# Tuning a minibinder against a PIN-like protein

The target was a DUF5615 family PIN-like protein from an Anaerolineae bacterium: MGDQKLRFYLDEQMPVVIAEELRRRNIEATTVKDLELRGKSDDSHLAGAATTGLVLCTMDDDYVELAKSGVQHTGIVIGVRKDRKAIGTWVRFLIWMHETYSQDDMRNRLEYLRLV

The starting design was an 85-residue minibinder: QGEELVEELEEAIVFVTDVLQGEPTDAERQALAESFSETHERLSRELRARGYDAELAAVDKYGPLTQRYIRRSQRRAEARRAARQ

Co-folded model of the target and the binder:
Amino acid sequence: MGDQKLRFYLDEQMPVVIAEELRRRNIEATTVKDLELRGKSDDSHLAGAATTGLVLCTMDDDYVELAKSGVQHTGIVIGVRKDRKAIGTWVRFLIWMHETYSQDDMRNRLEYLRLV
Amino acid sequence: QGEELVEELEEAIVFVTDVLQGEPTDAERQALAESFSETHERLSRELRARGYDAELAAVDKYGPLTQRYIRRSQRRAEARRAARQ
């Protein structure tokens, strides 16, 4: 249960092509469009991801502030604004995380996008 | 400096990722496991000796995760072969 491989939730500003590339590798990736959650608050997206055990992928600093405020979550991967166009970096890192982390590893953890 | 040692680990991770995502053979996975373990151990030893605690923590976090990736790649290959039998 807590040892499952990571599955991902991409917020509204994440390029949908990232989710598509993950799905081609049989890695579950859910977008805001898939869940019809567009326009909802940041804490609603984080709570939604946590309900299903998904790791939230975002470039929005507001999620860092929510996590530091003590909001419980199942993992967040943070990119900076300039990383919006770095599709390959995102796909490569999320595949790497899927292969390395367990769901337990990410509980209440922040990870920052990096080259891998 | 400590940052240079972290960069060396990061470059090794990129190399491992390149091979593993490119359909490696068993021999390539074994070679990766051996070479990466040696690199990780050396970098950890050097960082520890020099007192670079933050860099050491990073290397000792991402090193074992990358070793896990190599092991899981091997297990996936074994499972595929078993399924074909």

The site combined an aromatic patch, target Trp96 and Tyr101, with charged residues including Arg92, Glu99, Glu111 and Arg114. Binder helix 3 lay across the patch, while helix 1 reached target Arg92 and the C-terminal loop.

Computation supplied every structure and every verdict on binding; nothing was measured. Each step made one or more replacements in the incumbent, the best design so far, and was compared with it.

## 1. Tyr69Phe

Tyr69Phe was predicted to impair binding. On binder helix 3, Tyr69 had rested against target Trp96, Glu99 and Thr100. Phenylalanine keeps the ring but drops the hydroxyl, so the extra reach or polarity may have mattered. The variant could not be placed reliably, leaving its contacts unknown.

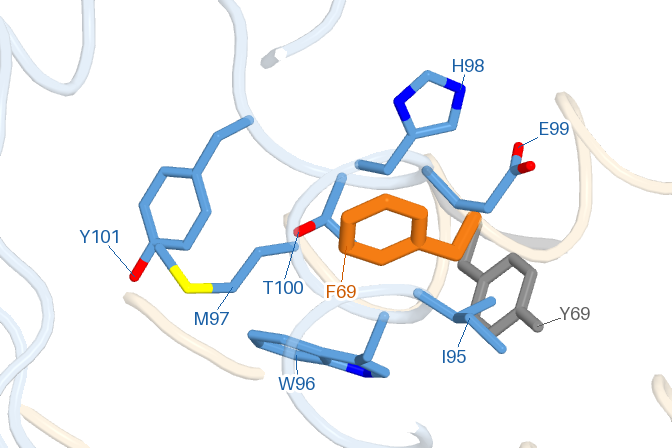
Tyr69Phe is overlaid on the earlier pose, with the old side chain gray, the new one orange, and target residues including Trp96, Glu99 and Thr100 blue. Only one of the repeated predictions is pictured each time, with dashes for its possible hydrogen bonds; only those that persist from model to model count as bonds in the text.

## 2. Lys61Met + Leu65Phe

Lys61Met + Leu65Phe, both on helix 3, ranked lower. Binder Lys61 had formed a salt bridge with target Glu111, and Leu65 had nestled among target Trp96, Thr100 and Tyr101. Lost charge or added bulk could have been responsible, but the two were not separated, and no dependable complex emerged.

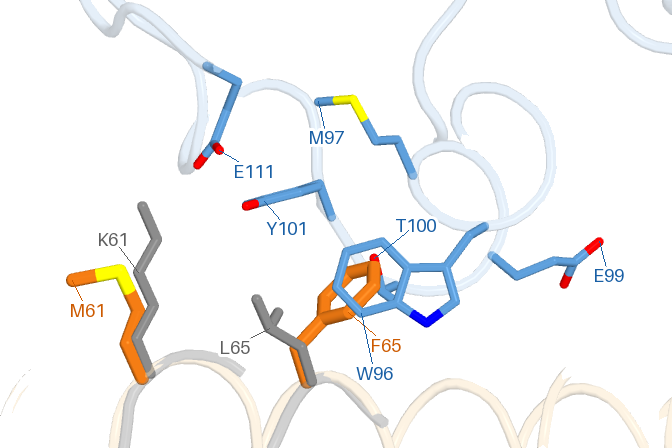
Lys61Met + Leu65Phe is superimposed on the earlier pose near target Trp96, Tyr101 and Glu111.

## 3. Tyr69Met

Tyr69Met underperformed in silico. A flexible chain replaced the ring that had met target Trp96, Glu99 and Thr100, and the binder's placement became uncertain. Together with step 1, this suggested that hydrophobicity alone was insufficient here.

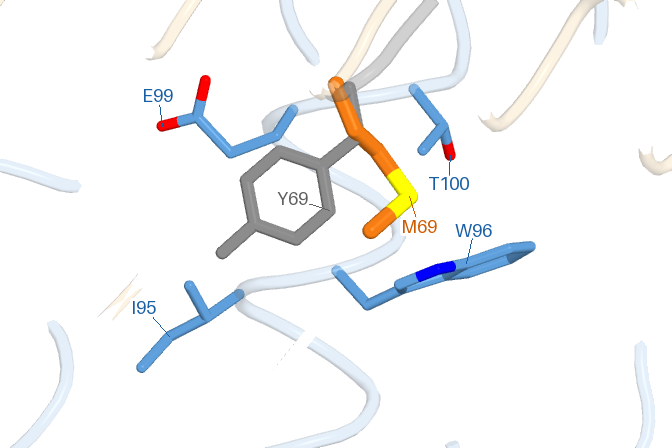
Tyr69Met appears on the earlier pose beside target Trp96, Glu99 and Thr100.

## 4. Ile13Tyr

The Ile13Tyr variant was predicted to bind more weakly. Ile13, on binder helix 1, had made a nonpolar contact with target Val116. A long, polar-tipped ring may have fitted poorly there, though the model was too uncertain to show it.

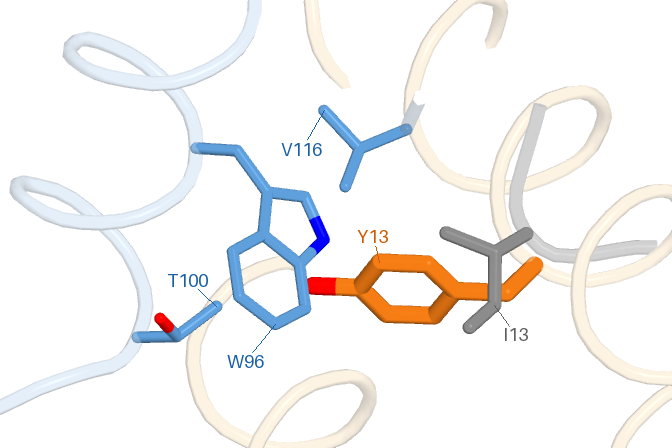
Ile13Tyr is laid over the earlier pose near target Trp96 and Val116.

## 5. Gln21Met

Gln21Met ranked higher and became the incumbent. On helix 1, glutamine had only grazed target Arg92 and Ile95, whereas methionine settled against Arg92. Arginine has a hydrocarbon stretch below its charged tip, which plausibly suited a nonpolar neighbour better than an amide.

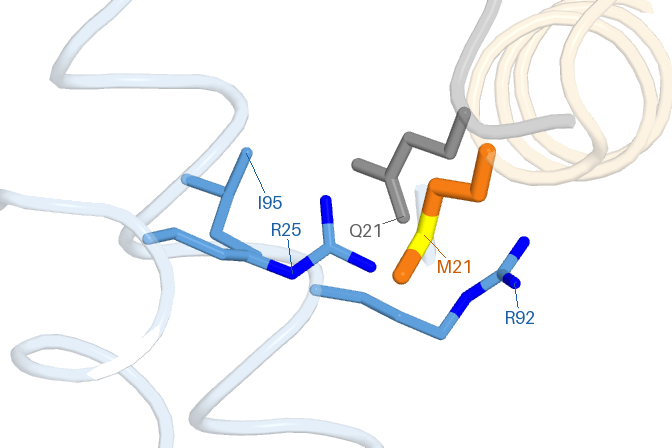
Gln21Met is shown with target Arg25, Arg92 and Ile95.

## 6. Arg76Glu

Arg76Glu was predicted to destabilize the complex. Arg76, on binder helix 3, had paired with target Glu99 while sitting near the like charge of target Lys5. Reversing the charge may have turned attraction to Glu99 into repulsion, outweighing any benefit near Lys5. No trustworthy pose was obtained.

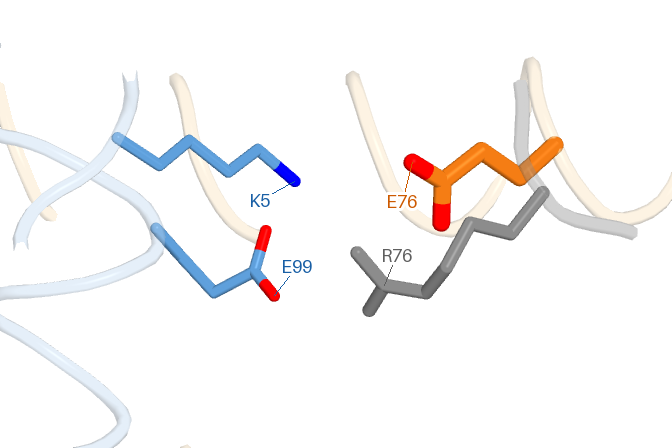
Arg76Glu is drawn alongside target Lys5 and Glu99.

## 7. Tyr62Lys

With Tyr62Lys, the design underperformed in silico. This helix 3 tyrosine had lain against target Trp96 and Arg114. Lysine removed the aromatic face and probably brought positive charge near that arginine, although its position remained unresolved.

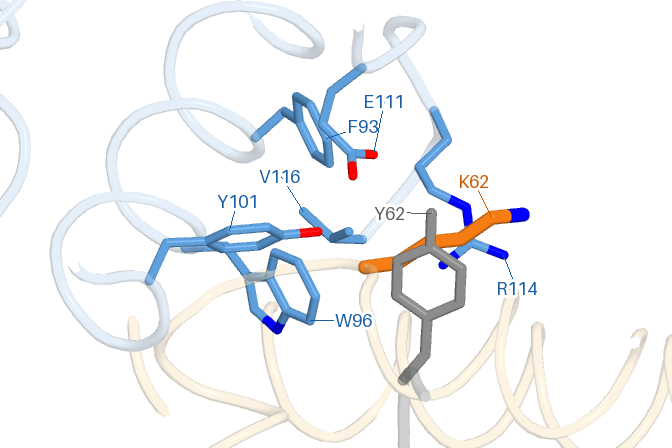
Tyr62Lys is mapped onto the earlier pose among target Trp96, Glu111 and Arg114.

## 8. Ala58Leu + Tyr69Trp

Ala58Leu + Tyr69Trp was predicted to improve binding, and both helix 3 replacements were kept. Binder Ala58 had lacked a steady contact, while leucine brushed target Arg114. Binder Tyr69 by then touched target Trp96 and Glu99, and tryptophan's broader ring also covered Thr100.

Helix 1 contacts shifted too. Binder Met21 gained target Arg25 and Ile95, Val14 traded its backbone hydrogen bond to target Arg92 for packing, and Ile13 and Thr17 left target Val116. Wider aromatic coverage may have helped, but neither replacement could be credited alone.

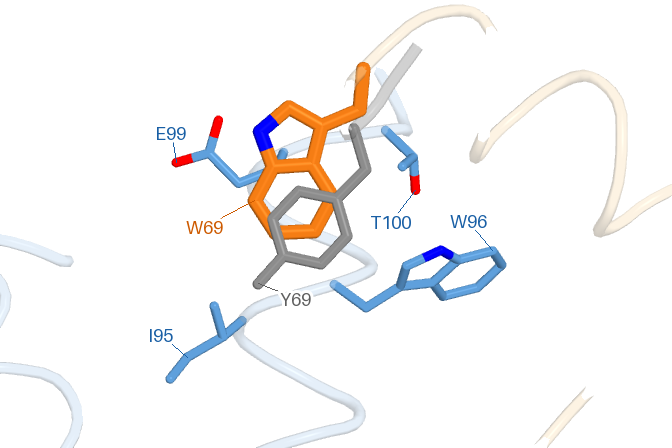
Tyr69Trp is shown against target Trp96, Glu99 and Thr100.

## 9. Val6Thr

Val6Thr ranked far lower. Val6, early in binder helix 1, had made only glancing contact with target Arg114. Threonine is similar in shape but more polar, and the variant had no reliable pose. The contacts did not explain so large a drop.

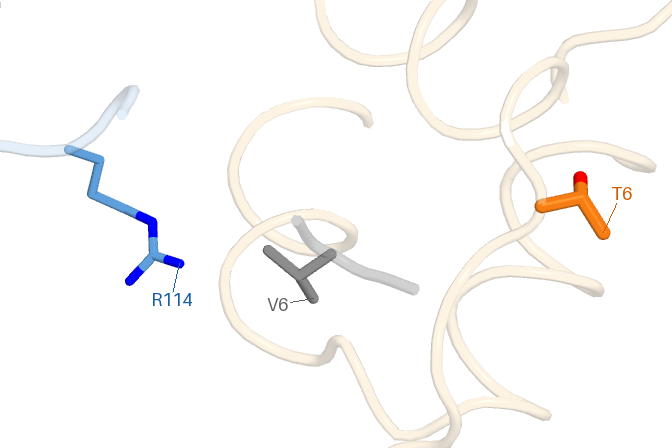
Val6Thr is overlaid on the earlier pose next to target Arg114.

## 10. Thr17Leu

Thr17Leu was predicted to impair binding severely. The helix 1 threonine had lightly touched target Ile95 and Trp96. Leucine reaches farther and branches farther from the backbone, so its shape may have been unsuitable despite these nonpolar neighbours. Its contacts could not be established.

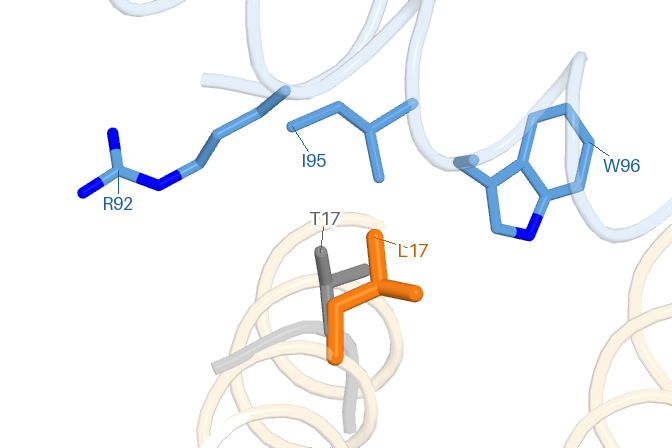
Thr17Leu appears on the earlier pose with target Arg92, Ile95 and Trp96.

## 11. Lys61Arg

Lys61Arg outperformed the incumbent in silico and replaced it. The helix 3 arginine preserved the salt bridge to target Glu111 and added a hydrogen bond to target Tyr101, while remaining near the positive target Arg109. Its broad guanidinium group probably helped by serving both partners. Binder Leu58 also gained packing against target Arg114, as did binder Tyr62 against target Phe93.

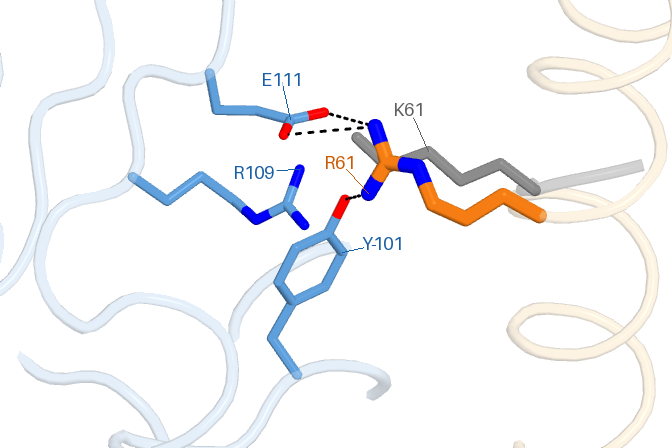
Lys61Arg is drawn with target Tyr101, Arg109 and Glu111.

## 12. Arg68Glu

Much weaker binding was predicted for Arg68Glu. Arg68, on binder helix 3, had only skimmed target Thr100 in the incumbent, and the variant found no convincing placement. Negative charge may have been unwelcome near the target's acidic residues, but the direct contacts did not account for the loss.

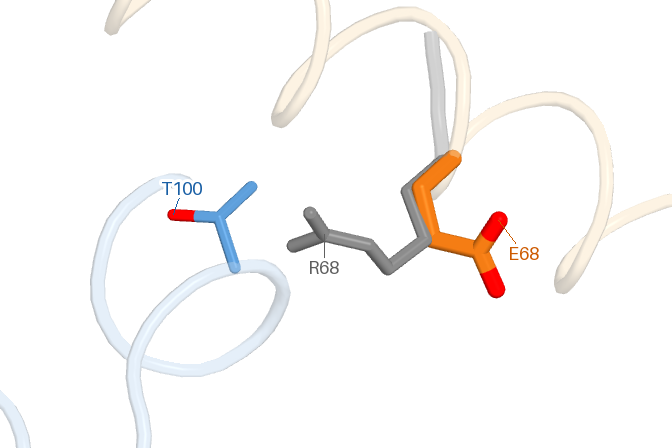
Arg68Glu is superimposed on the earlier pose beside target Thr100.

## 13. Arg72Lys

Arg72Lys ranked far below the incumbent. On helix 3, arginine had engaged target Glu99 through both a salt bridge and a hydrogen bond to its backbone. Lysine kept only the hydrogen bond, and binder Leu58 lost its packing against target Arg114. Although the like charge of target Lys5 was no longer close, arginine's reach and geometry apparently mattered more.

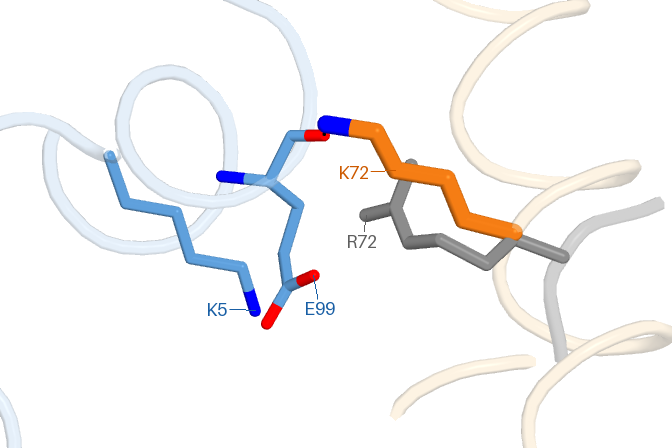
Arg72Lys is shown near target Lys5 and Glu99.

## 14. Tyr62Phe

Tyr62Phe was predicted to destabilize the complex greatly. The helix 3 ring still met target Trp96 and Arg114, but lost target Phe93 and the hydrogen bond to Glu111. Helix 1 also rearranged, giving up target Leu115 while gaining Val116 and a salt bridge from binder Asp18 to target Arg92. The hydroxyl may therefore have helped position the wider interface.

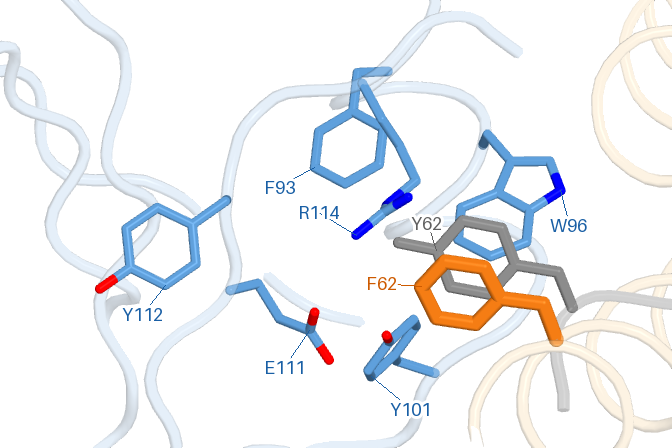
Tyr62Phe is pictured among target Phe93, Trp96, Glu111 and Arg114.

## 15. Thr17Val

The Thr17Val variant was predicted to bind more tightly and was carried forward. Threonine had made marginal contact with target Arg92 and Trp96; valine fitted against both and against Ile95. Swapping a hydroxyl for a methyl likely supplied nonpolar surface on helix 1 without the extra length of leucine.

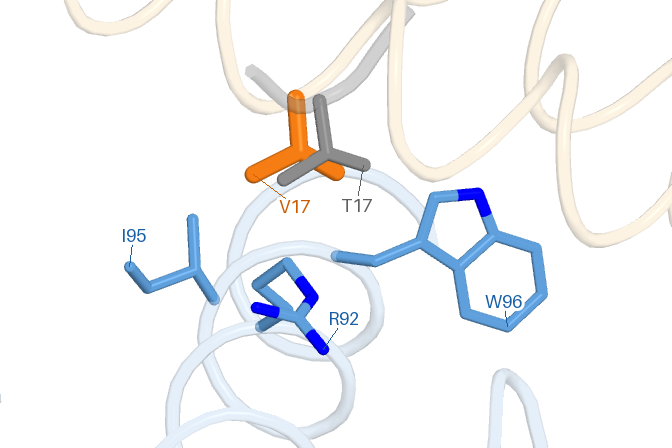
Thr17Val is shown facing target Arg92, Ile95 and Trp96.

## 16. Trp69His

Trp69His underperformed by a wide margin in silico. The helix 3 tryptophan had spanned target Trp96, Glu99 and Thr100, and histidine yielded no dependable pose. Its smaller, more polar ring presumably covered too little, consistent with the earlier losses when this side chain shrank.

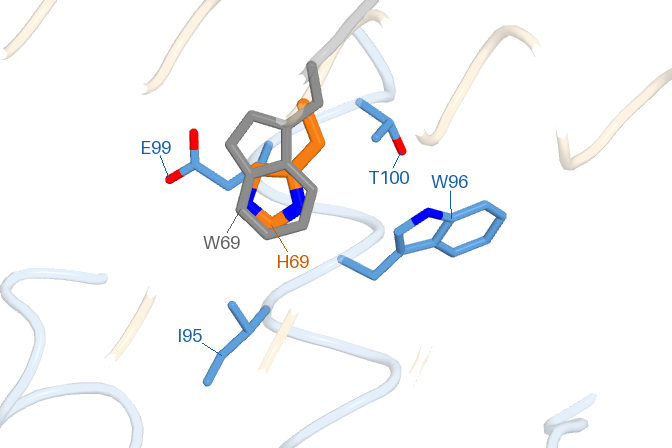
Trp69His is drawn beside target Trp96, Glu99 and Thr100.

## 17. Glu3Ile + Ile13Met

Glu3Ile + Ile13Met, both on helix 1, ranked much lower. Binder Glu3 had no lasting target contact, while Ile13 by then leaned on target Trp96 and Leu115. Methionine may have disturbed that fit, or losing glutamate may have affected the helix itself. The uncertain model could not distinguish these possibilities.

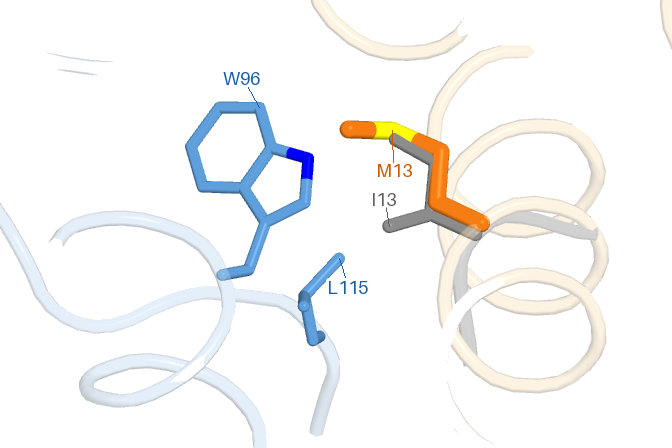
Ile13Met is laid onto the earlier pose near target Trp96 and Leu115.

## 18. Arg76Tyr

Arg76Tyr left predicted binding essentially unchanged, so the incumbent stayed. Binder Arg76 no longer bridged to target Glu99 and merely sat near target Lys5; tyrosine made no persistent contact. Unlike step 6, this neither broke a salt bridge nor introduced negative charge, which may explain the tolerance.

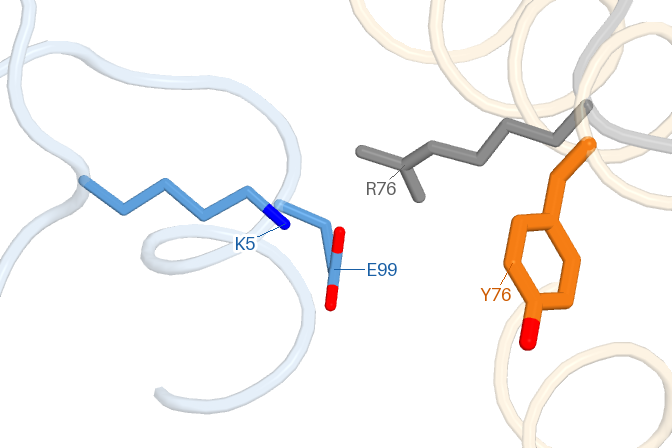
Arg76Tyr appears with target Lys5 and Glu99.

## 19. Thr66His

Thr66His was predicted to weaken binding sharply. Thr66, on binder helix 3, had formed a hydrogen bond with target Trp96. The bulkier histidine may have broken that bond or crowded the tryptophan, though no reliable structure was available to confirm either.

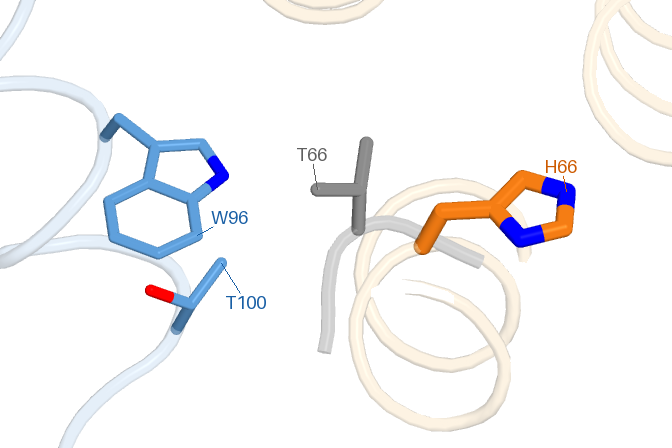
Thr66His is overlaid on the earlier pose beside target Trp96 and Thr100.

## The final design and what the target favored

The best design came from step 15 and carried Thr17Val + Gln21Met + Ala58Leu + Lys61Arg + Tyr69Trp: QGEELVEELEEAIVFVVDVLMGEPTDAERQALAESFSETHERLSRELRARGYDAELALVDRYGPLTQRWIRRSQRRAEARRAARQ

It ranked far higher than the starting design, and its interface was predicted with confidence.

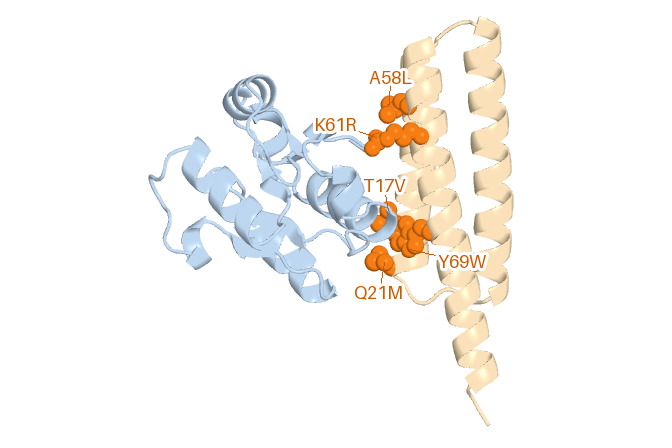
The final complex is shown with the target pale blue, the binder pale orange, and side chains that differ from the start as orange spheres.

The predictions favored a binder that surrounded target Trp96. On helix 3, that meant a broad aromatic ring at 69, leucine at 65, a small hydrogen-bonding threonine at 66, and tyrosine at 62 with its hydroxyl reaching target Glu111. Leucine at 58 met target Arg114, though it was introduced only together with binder Trp69. On helix 1, the models preferred nonpolar side chains: isoleucine at 13, compact valine at 17 and methionine at 21, collectively covering target Arg92, Ile95, Trp96 and Leu115.

Around this core, the predictions favored arginine over lysine at binder positions 61 and 72, paired with target Glu111 and Glu99 respectively. They disfavored glutamate at binder positions 68 and 76, smaller side chains at 69, loss of tyrosine at 62, and the added bulk of tyrosine at 13, leucine at 17 or histidine at 66. Valine was also preferred to threonine at 6, for reasons the contacts left unexplained.